# Swaps in a minibinder against a PTS EIIB domain

A phenylalanine on a β-strand, with a valine and two arginines on other strands, marks the site on this target, a PTS EIIB type-1 domain-containing protein from Enterobacteriaceae. The binder has 94 residues. All structures and outcomes here are computed predictions, with nothing measured in a lab.

Target: MNELKQADIDRLIERVGGRDNIATVSHCITRLRFVLRQPANARLKEIEQLPMVKGCFTNAGPFQMVIGTEVGDYYKAQLDATGKAHTDKEQAKKPLVRT

Starting binder: MKELIEKLKNEKIEPIYFDEDPYQIILKEVSLKQLSKKRILFTLKYLEGGEEGQGRLIFSRAEVLYDPSRNEFNVYFYDENDKLIFFMTVIFFN

Computed backbone of the complex, before any changes:
Amino acid sequence: MNELKQADIDRLIERVGGRDNIATVSHCITRLRFVLRQPANARLKEIEQLPMVKGCFTNAGPFQMVIGTEVGDYYKAQLDATGKAHTDKEQAKKPLVRT
Amino acid sequence: MKELIEKLKNEKIEPIYFDEDPYQIILKEVSLKQLSKKRILFTLKYLEGGEEGQGRLIFSRAEVLYDPSRNEFNVYFYDENDKLIFFMTVIFFN
Repeated sequence: MNELKQADIDRLIERVGGRDNIATVSHCITRLRFVLRQPANARLKEIEQLPMVKGCFTNAGPFQMVIGTEVGDYYKAQLDATGKAHTDKEQAKKPLVRT
Repeated sequence: MKELIEKLKNEKIEPIYFDEDPYQIILKEVSLKQLSKKRILFTLKYLEGGEEGQGRLIFSRAEVLYDPSRNEFNVYFYDENDKLIFFMTVIFFN
């Protein structure tokens, strides 16, 4: 069982360029998403060394990390540490899947 | 999984959806590489809304479910502890 550790939450924030570099935090079923103000500040190799990160998806949009079905717990921990995602909590619980 | 990868390489590019995202992905390249006994690297290059993207995923086991009524493959990826870490849906034209 991979236990959620606050140190790993803090390390992820640092490795994506710090709290001020995170514009929004969201998640889907298995991926944690950060919209970064300066994507070049993200330290991808160090992010992939974190035990909960199983993969990454990178493009010009959000930086996405593959966590798995435990992503909800990591999302809540990132919200608590950064305070970024209060603006659309109910609609952001699931990606825009109209089912 | 091997059958699906071969189909992706040899047929027309089809819509792919990651997790429950509503956006279609146009796949440009896909590969699998056995890194160790329980670690397989799945690498993707793709277009999303005209922008290039890359994905990397290390997994241990995948389940592939085929729905012939829609010519649809649902692929579920698990880590070495049998935890679901990612899934995707691939739909081919009939």

At the start, binder Gln54, Arg56 and Ile58 pair backbone to backbone with the strand carrying target Phe57, while binder Asp19 and Asp21 form salt bridges with target Arg31. Every swap is made in the binder, on the best design so far, called the template.

## Met18 and Gln83

Should methionine in place of Phe18 and glutamine in place of Lys83 be adopted, the target is predicted to be held about as tightly. Met18 still rests against target Phe57 and adds a backbone hydrogen bond to target Arg31, perhaps offsetting the lost salt bridge between Lys83 and target Glu70. The template stays.

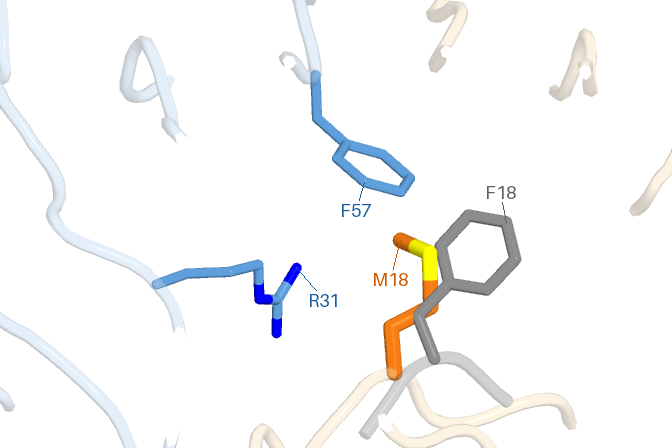
Methionine in place of Phe18 beside target Arg31 and Phe57, with the old side chain gray, the new one orange and target residues blue. Only one of the repeated predictions is pictured each time, with dashes for its possible hydrogen bonds; the text goes by what most predictions agree on, which may be fewer bonds.

## Glu18, Asn53 and His54

According to the prediction, glutamate in place of Phe18, asparagine in place of Gly53 and histidine in place of Gln54 make the binder worse at holding the target. The variant cannot be placed reliably and is dropped. A charge beside target Phe57 may be unfavorable, but no swap is isolated.

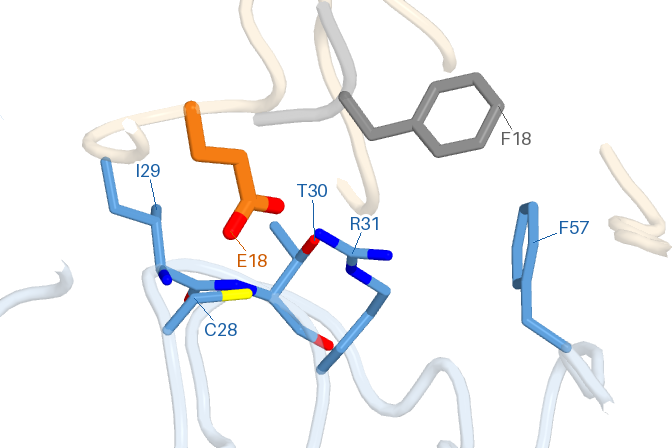
Glutamate in place of Phe18, laid onto the template's pose, with target Cys28, Ile29, Thr30, Arg31 and Phe57.

## Phe52, Phe56 and Leu85

With phenylalanine in place of both Glu52 and Arg56, and leucine in place of Ile85, binding is expected to stay level with the template. Phe56 keeps the backbone pairing with target Cys56 and lies against target Glu48 and Gly55, while Leu85 lacks the old contact with target Gly68. Gains and losses may cancel, and the swaps are not kept.

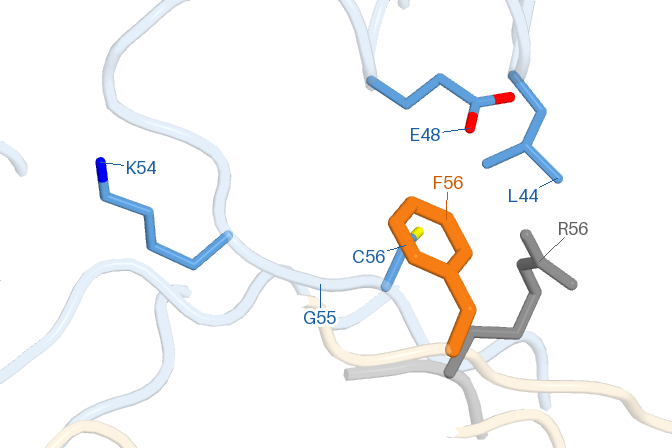
Phenylalanine in place of Arg56, with target Leu44, Glu48, Lys54, Gly55 and Cys56.

## Gln85 and Gln86

Benchmarked against the template, the variant with glutamine in place of both Ile85 and Phe86 ranks about equally for predicted binding. Phe86 had nestled among target Arg31, Phe57 and Val66. Gln86 instead hydrogen-bonds to target Thr30 and Arg31, which may compensate for the missing ring. The template is unchanged.

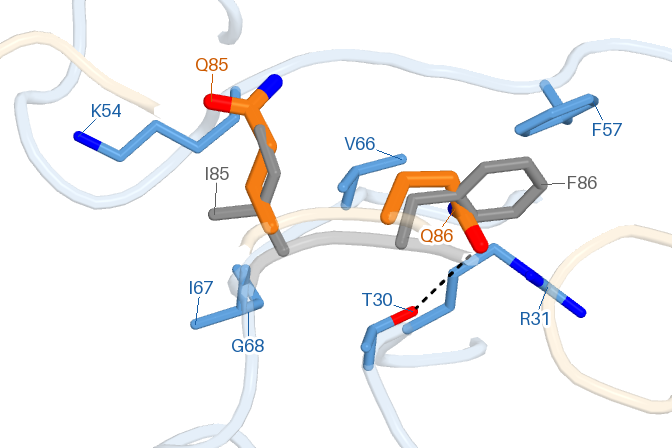
Glutamine in place of Ile85 and Phe86, with target Thr30, Arg31, Lys54, Phe57 and Val66.

## Tyr18 and Asp22

Should tyrosine in place of Phe18 and aspartate in place of Pro22 be adopted, the modelled hold on the target remains about the same. The ring at position 18 trades target Phe57 for target Leu96, and binder Glu20 gains hydrogen bonds to target Thr30. Position 22 has no lasting contact either way. Neither swap is kept.

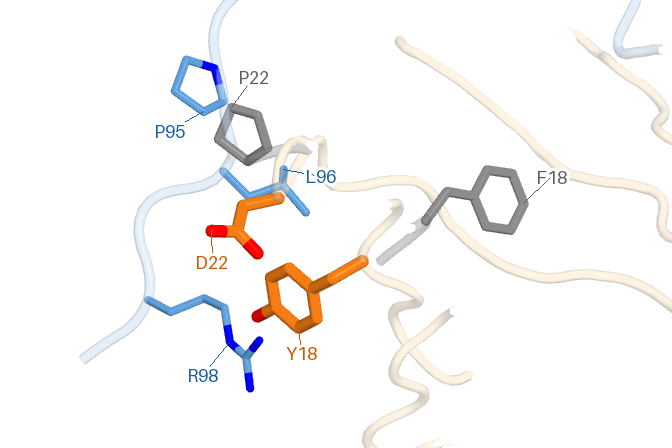
Tyrosine in place of Phe18 and aspartate in place of Pro22, the old binder laid onto the new pose, with target Pro95, Leu96 and Arg98.

## Phe55 and Tyr58

According to the prediction, phenylalanine in place of Gly55 and tyrosine in place of Ile58 make the binder better at holding the target. Glycine only grazed target Phe57, whereas Phe55 sets a ring against it. Tyr58 keeps the backbone pairing with target Lys54 and adds packing and a hydrogen bond to target Glu48. Either swap could reinforce the paired strands. This variant becomes the template.

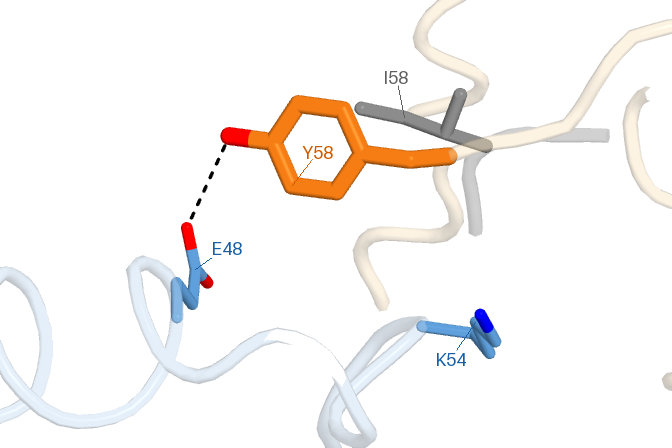
Tyrosine in place of Ile58, with target Glu48 and Lys54.

## Ile22, Lys52 and Tyr57

With isoleucine in place of Pro22, lysine in place of Glu52 and tyrosine in place of Leu57, binding is expected to decrease. Positions 22 and 52 remain peripheral. Tyr57 still meets target Lys54 and Val66, but binder Phe86 loses target Arg31, suggesting that the larger ring disturbs nearby packing. The template stays.

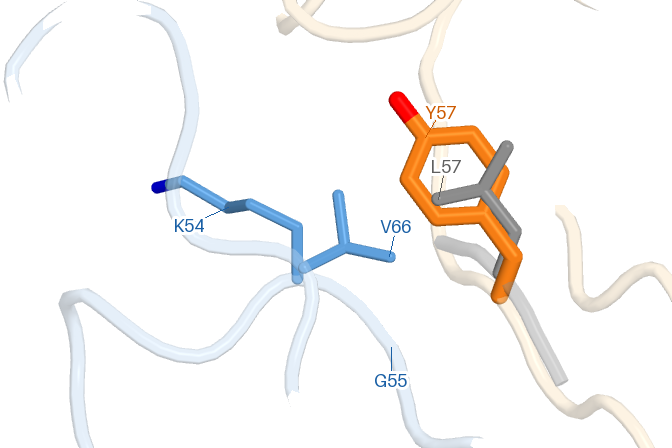
Tyrosine in place of Leu57, with target Lys54, Gly55 and Val66.

## Ala51 and Ala86

Against the template, alanine in place of both Glu51 and Phe86 ranks lower for predicted binding. Position 51 lets go of target Ala60, and a methyl group at 86 probably cannot fill the space among target Arg31, Phe57 and Val66. Unlike glutamine, it offers no side-chain hydrogen bonds in return. Both swaps are dropped.

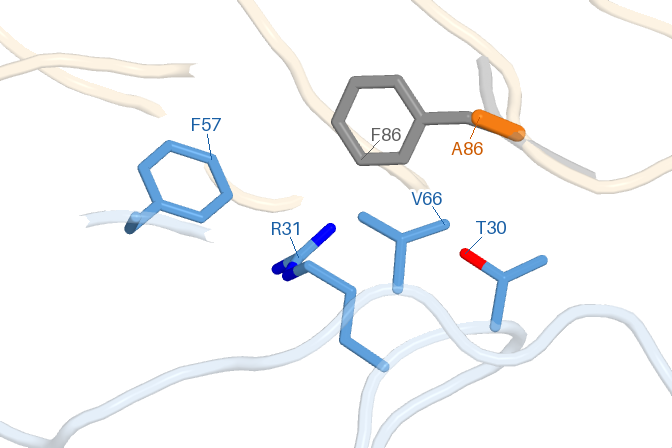
Alanine in place of Phe86, with target Thr30, Arg31, Phe57 and Val66.

## Glu18 and Thr48

Should the binder take glutamate in place of Phe18 and threonine in place of Glu48, the target is predicted to be held more weakly. The pose shifts, position 18 leaves target Arg31 and Phe57, and binder Asp19 loses its bonds to target Thr30 and Arg31. Position 48 only brushes target Asn59 before and after, so Glu18 is the likelier cause. The template stays.

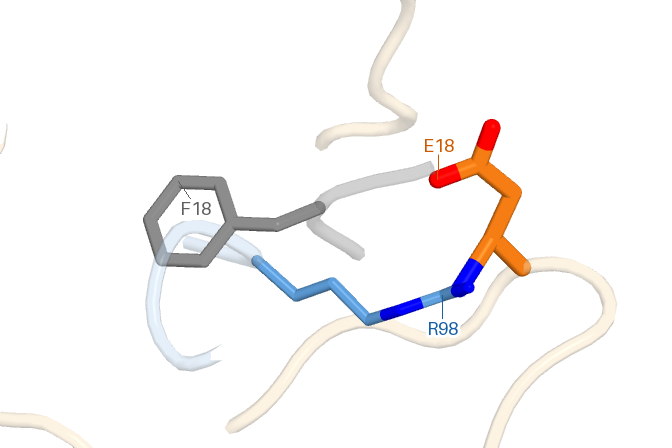
Glutamate in place of Phe18, the old binder laid onto the new pose, with target Arg98.

## Asn17, Ser46 and Ser52

In the prediction, asparagine in place of Tyr17 and serine in place of both Tyr46 and Glu52 make the binder far worse at holding the target. Tyr46's hydrogen bond to target Asn59 disappears, plausibly because serine is too short. The binder also moves, breaking the salt bridge from its Asp21 to target Arg31. The variant is discarded.

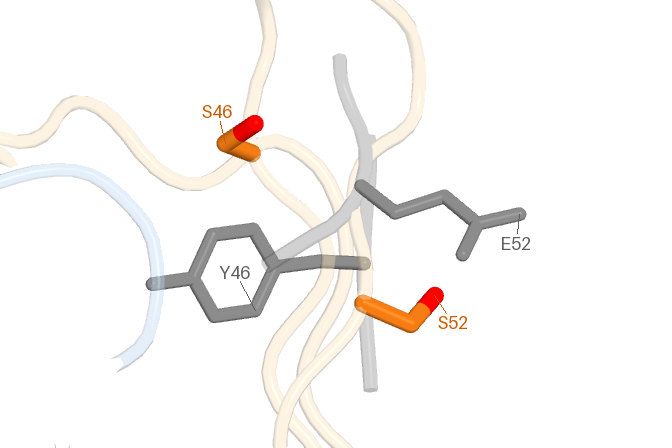
Serine in place of Tyr46 and Glu52, the old binder laid onto the new pose, with no target residue near enough to draw.

## Pro51 and Tyr56

With proline in place of Glu51 and tyrosine in place of Arg56, binding is expected to fall sharply. Glu51 had touched target Ala60, and Arg56 had formed a salt bridge with target Glu48. No dependable pose emerges to explain the fall. Since position 56 tolerated a ring earlier, strand disruption by Pro51 is a reasonable suspicion. The template stays.

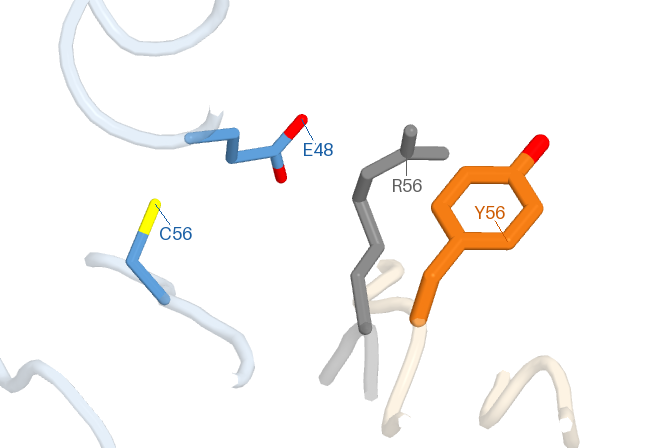
Tyrosine in place of Arg56, with target Glu48 and Cys56.

## Leu55 and Tyr57

Compared with the template, the variant with leucine in place of Phe55 and tyrosine in place of Leu57 ranks far lower for predicted binding. Leu55 still reaches target Phe57, but Tyr57 loses target Val66 and only skims target Lys54. Tyrosine again seems a poor fit, though losing the ring at 55 may contribute. Neither swap is kept.

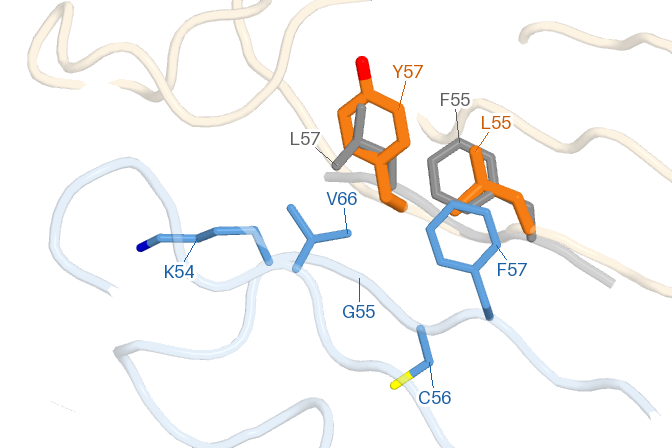
Tyrosine in place of Leu57 and leucine in place of Phe55, with target Lys54, Gly55, Cys56, Phe57 and Val66.

## Trp20 and Leu51

Should tryptophan in place of Glu20 and leucine in place of Glu51 be adopted, a far weaker hold is predicted. The glutamates had rested on target Ile29 and Ala60, respectively. The variant's placement is too uncertain for contacts to explain the loss, and the template stays.

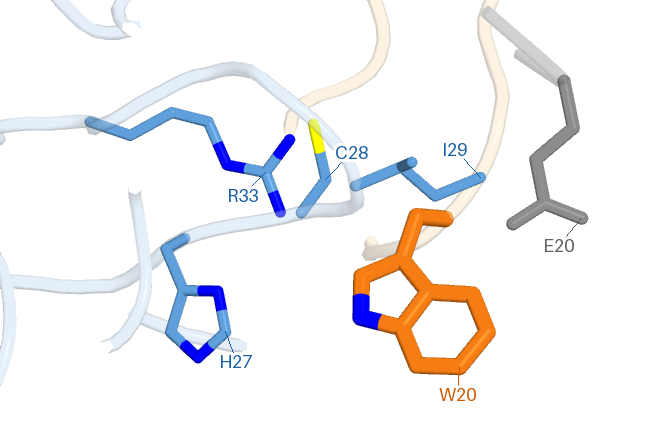
Tryptophan in place of Glu20, laid onto the template's pose, with target His27, Cys28, Ile29 and Arg33.

## Glu17 and Leu22

According to the prediction, glutamate in place of Tyr17 and leucine in place of Pro22 leave the binder no better or worse at holding the target. Neither position engages the target consistently, before or after, which may explain the tolerance. The swaps are not carried forward.

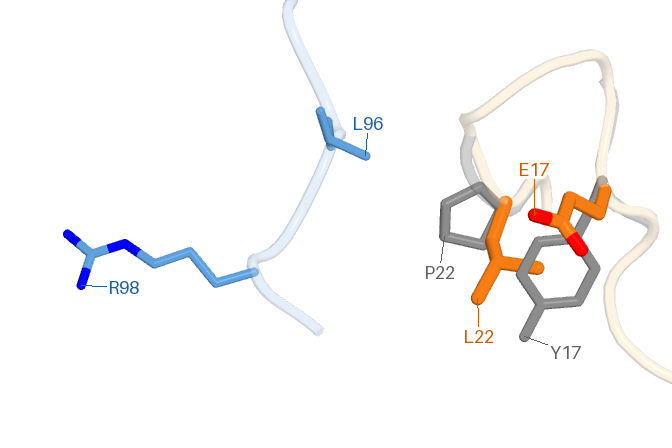
Leucine in place of Pro22 and glutamate in place of Tyr17, with target Leu96 and Arg98.

## Glu19, Asn20 and Pro52

With glutamate in place of Asp19, asparagine in place of Glu20 and proline in place of Glu52, binding is expected to increase. The longer Glu19 preserves the hydrogen bond to target Thr30 and the salt bridge with target Arg31. Asn20 eases off target Ile29, Pro52 remains marginal, and binder Ile85 gains a backbone hydrogen bond to target Thr30. These small changes do not clearly explain the gain. All three swaps enter the template.

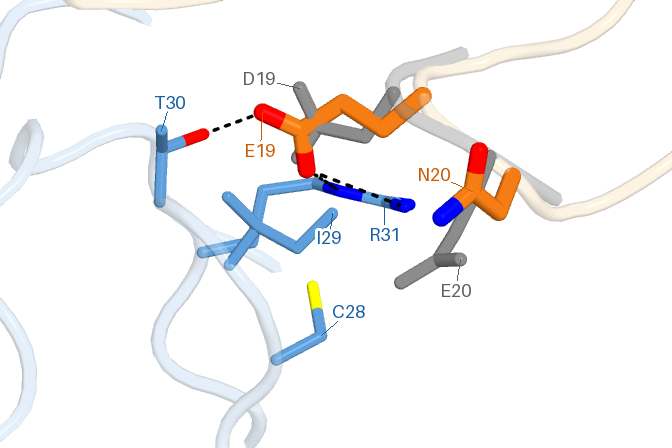
Glutamate in place of Asp19 and asparagine in place of Glu20, with target Cys28, Ile29, Thr30 and Arg31.

## Ala57, Phe58 and Lys86

Benchmarked against the template, alanine in place of Leu57, phenylalanine in place of Tyr58 and lysine in place of Phe86 rank far lower for predicted binding. No trustworthy pose results. Possible causes are reduced cover for target Val66, a missing hydroxyl for target Glu48 and a positive charge near target Arg31. The variant is dropped.

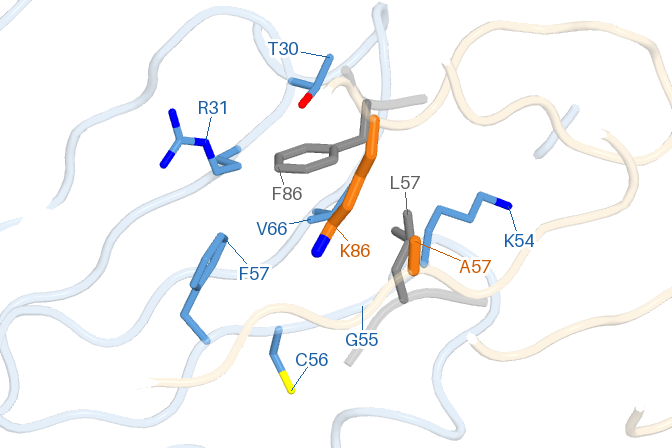
Lysine in place of Phe86 and alanine in place of Leu57, laid onto the template's pose, with target Arg31, Lys54, Phe57 and Val66.

## Asn38 and Arg48

Should the binder take asparagine in place of Lys38 and arginine in place of Glu48, the target is predicted to be held more tightly. Binder Glu48 had no stable partner on the target, whereas Arg48 lies along target Asn59 and Ala60, with a backbone hydrogen bond to the former. Position 38 remains out of contact, so arginine's reach is the likelier explanation, though it is not tested alone. Both swaps join the template.

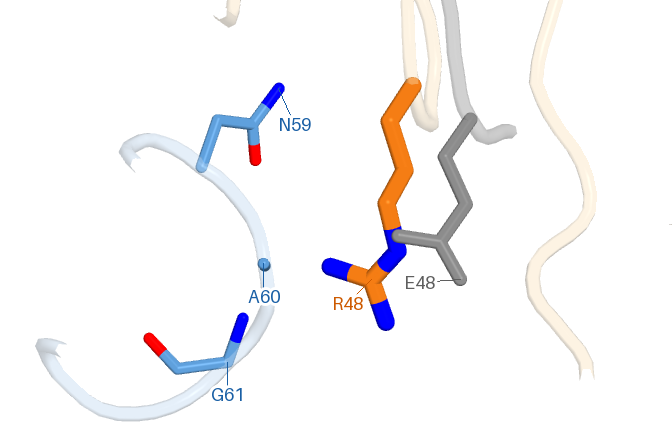
Arginine in place of binder Glu48, with target Asn59, Ala60 and Gly61.

## His55, Ile57 and Leu86

According to the prediction, histidine in place of Phe55, isoleucine in place of Leu57 and leucine in place of Phe86 make the binder far worse at holding the target. In a shifted pose, all three touch target Phe57, but positions 57 and 86 lose target Val66. Shape seems to matter here as well as hydrophobicity. The template stays.

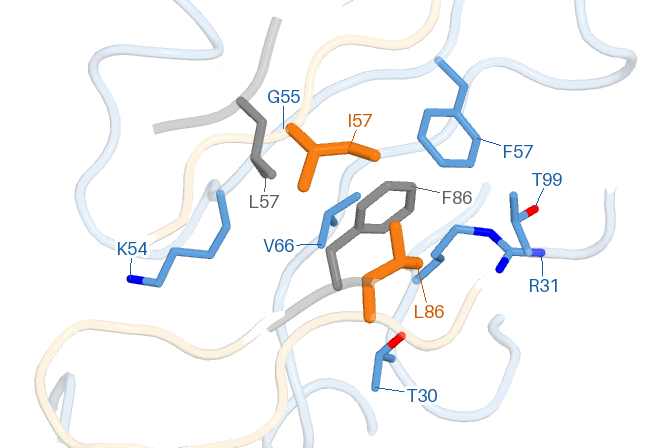
Leucine in place of Phe86 and isoleucine in place of Leu57, with target Arg31, Lys54, Phe57 and Val66.

## What the predictions favor

The best design carries Glu19, Asn20, Asn38, Arg48, Pro52, Phe55 and Tyr58. It ranks far above the start for predicted binding, with a confidently modelled interface.

Final binder: MKELIEKLKNEKIEPIYFENDPYQIILKEVSLKQLSKNRILFTLKYLRGGEPGQFRLYFSRAEVLYDPSRNEFNVYFYDENDKLIFFMTVIFFN

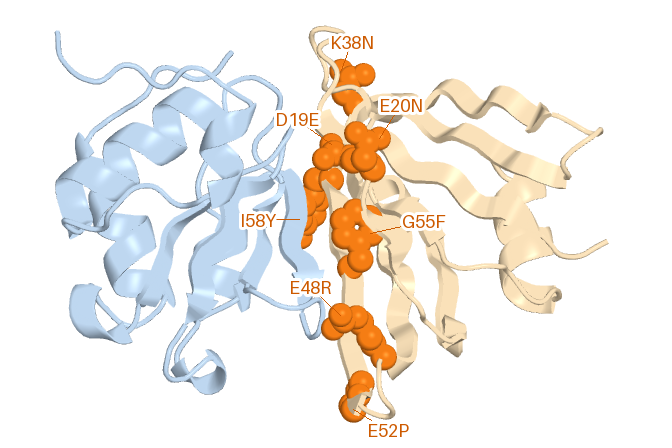
The final complex, with the target pale blue, the binder pale orange and side chains that differ from the start as orange spheres.

The predictions favor a binder strand that pairs with the target backbone through positions 54, 56 and 58, with binder Phe18, Phe55, Leu57 and Phe86 covering the patch around target Phe57 and Val66. At the rim, they favor acids at 19 and 21 for target Arg31 and Arg33, tyrosine at 58 for target Glu48, and tyrosine at 46 and arginine at 48 for the stretch around target Asn59.

They disfavor variants that replace binder Leu57 or Glu51, put glutamate at 18, or put alanine, lysine or leucine at 86, where hydrogen-bonding glutamine is tolerated in the starting design. Every variant combines swaps, so these preferences for single positions remain inferences.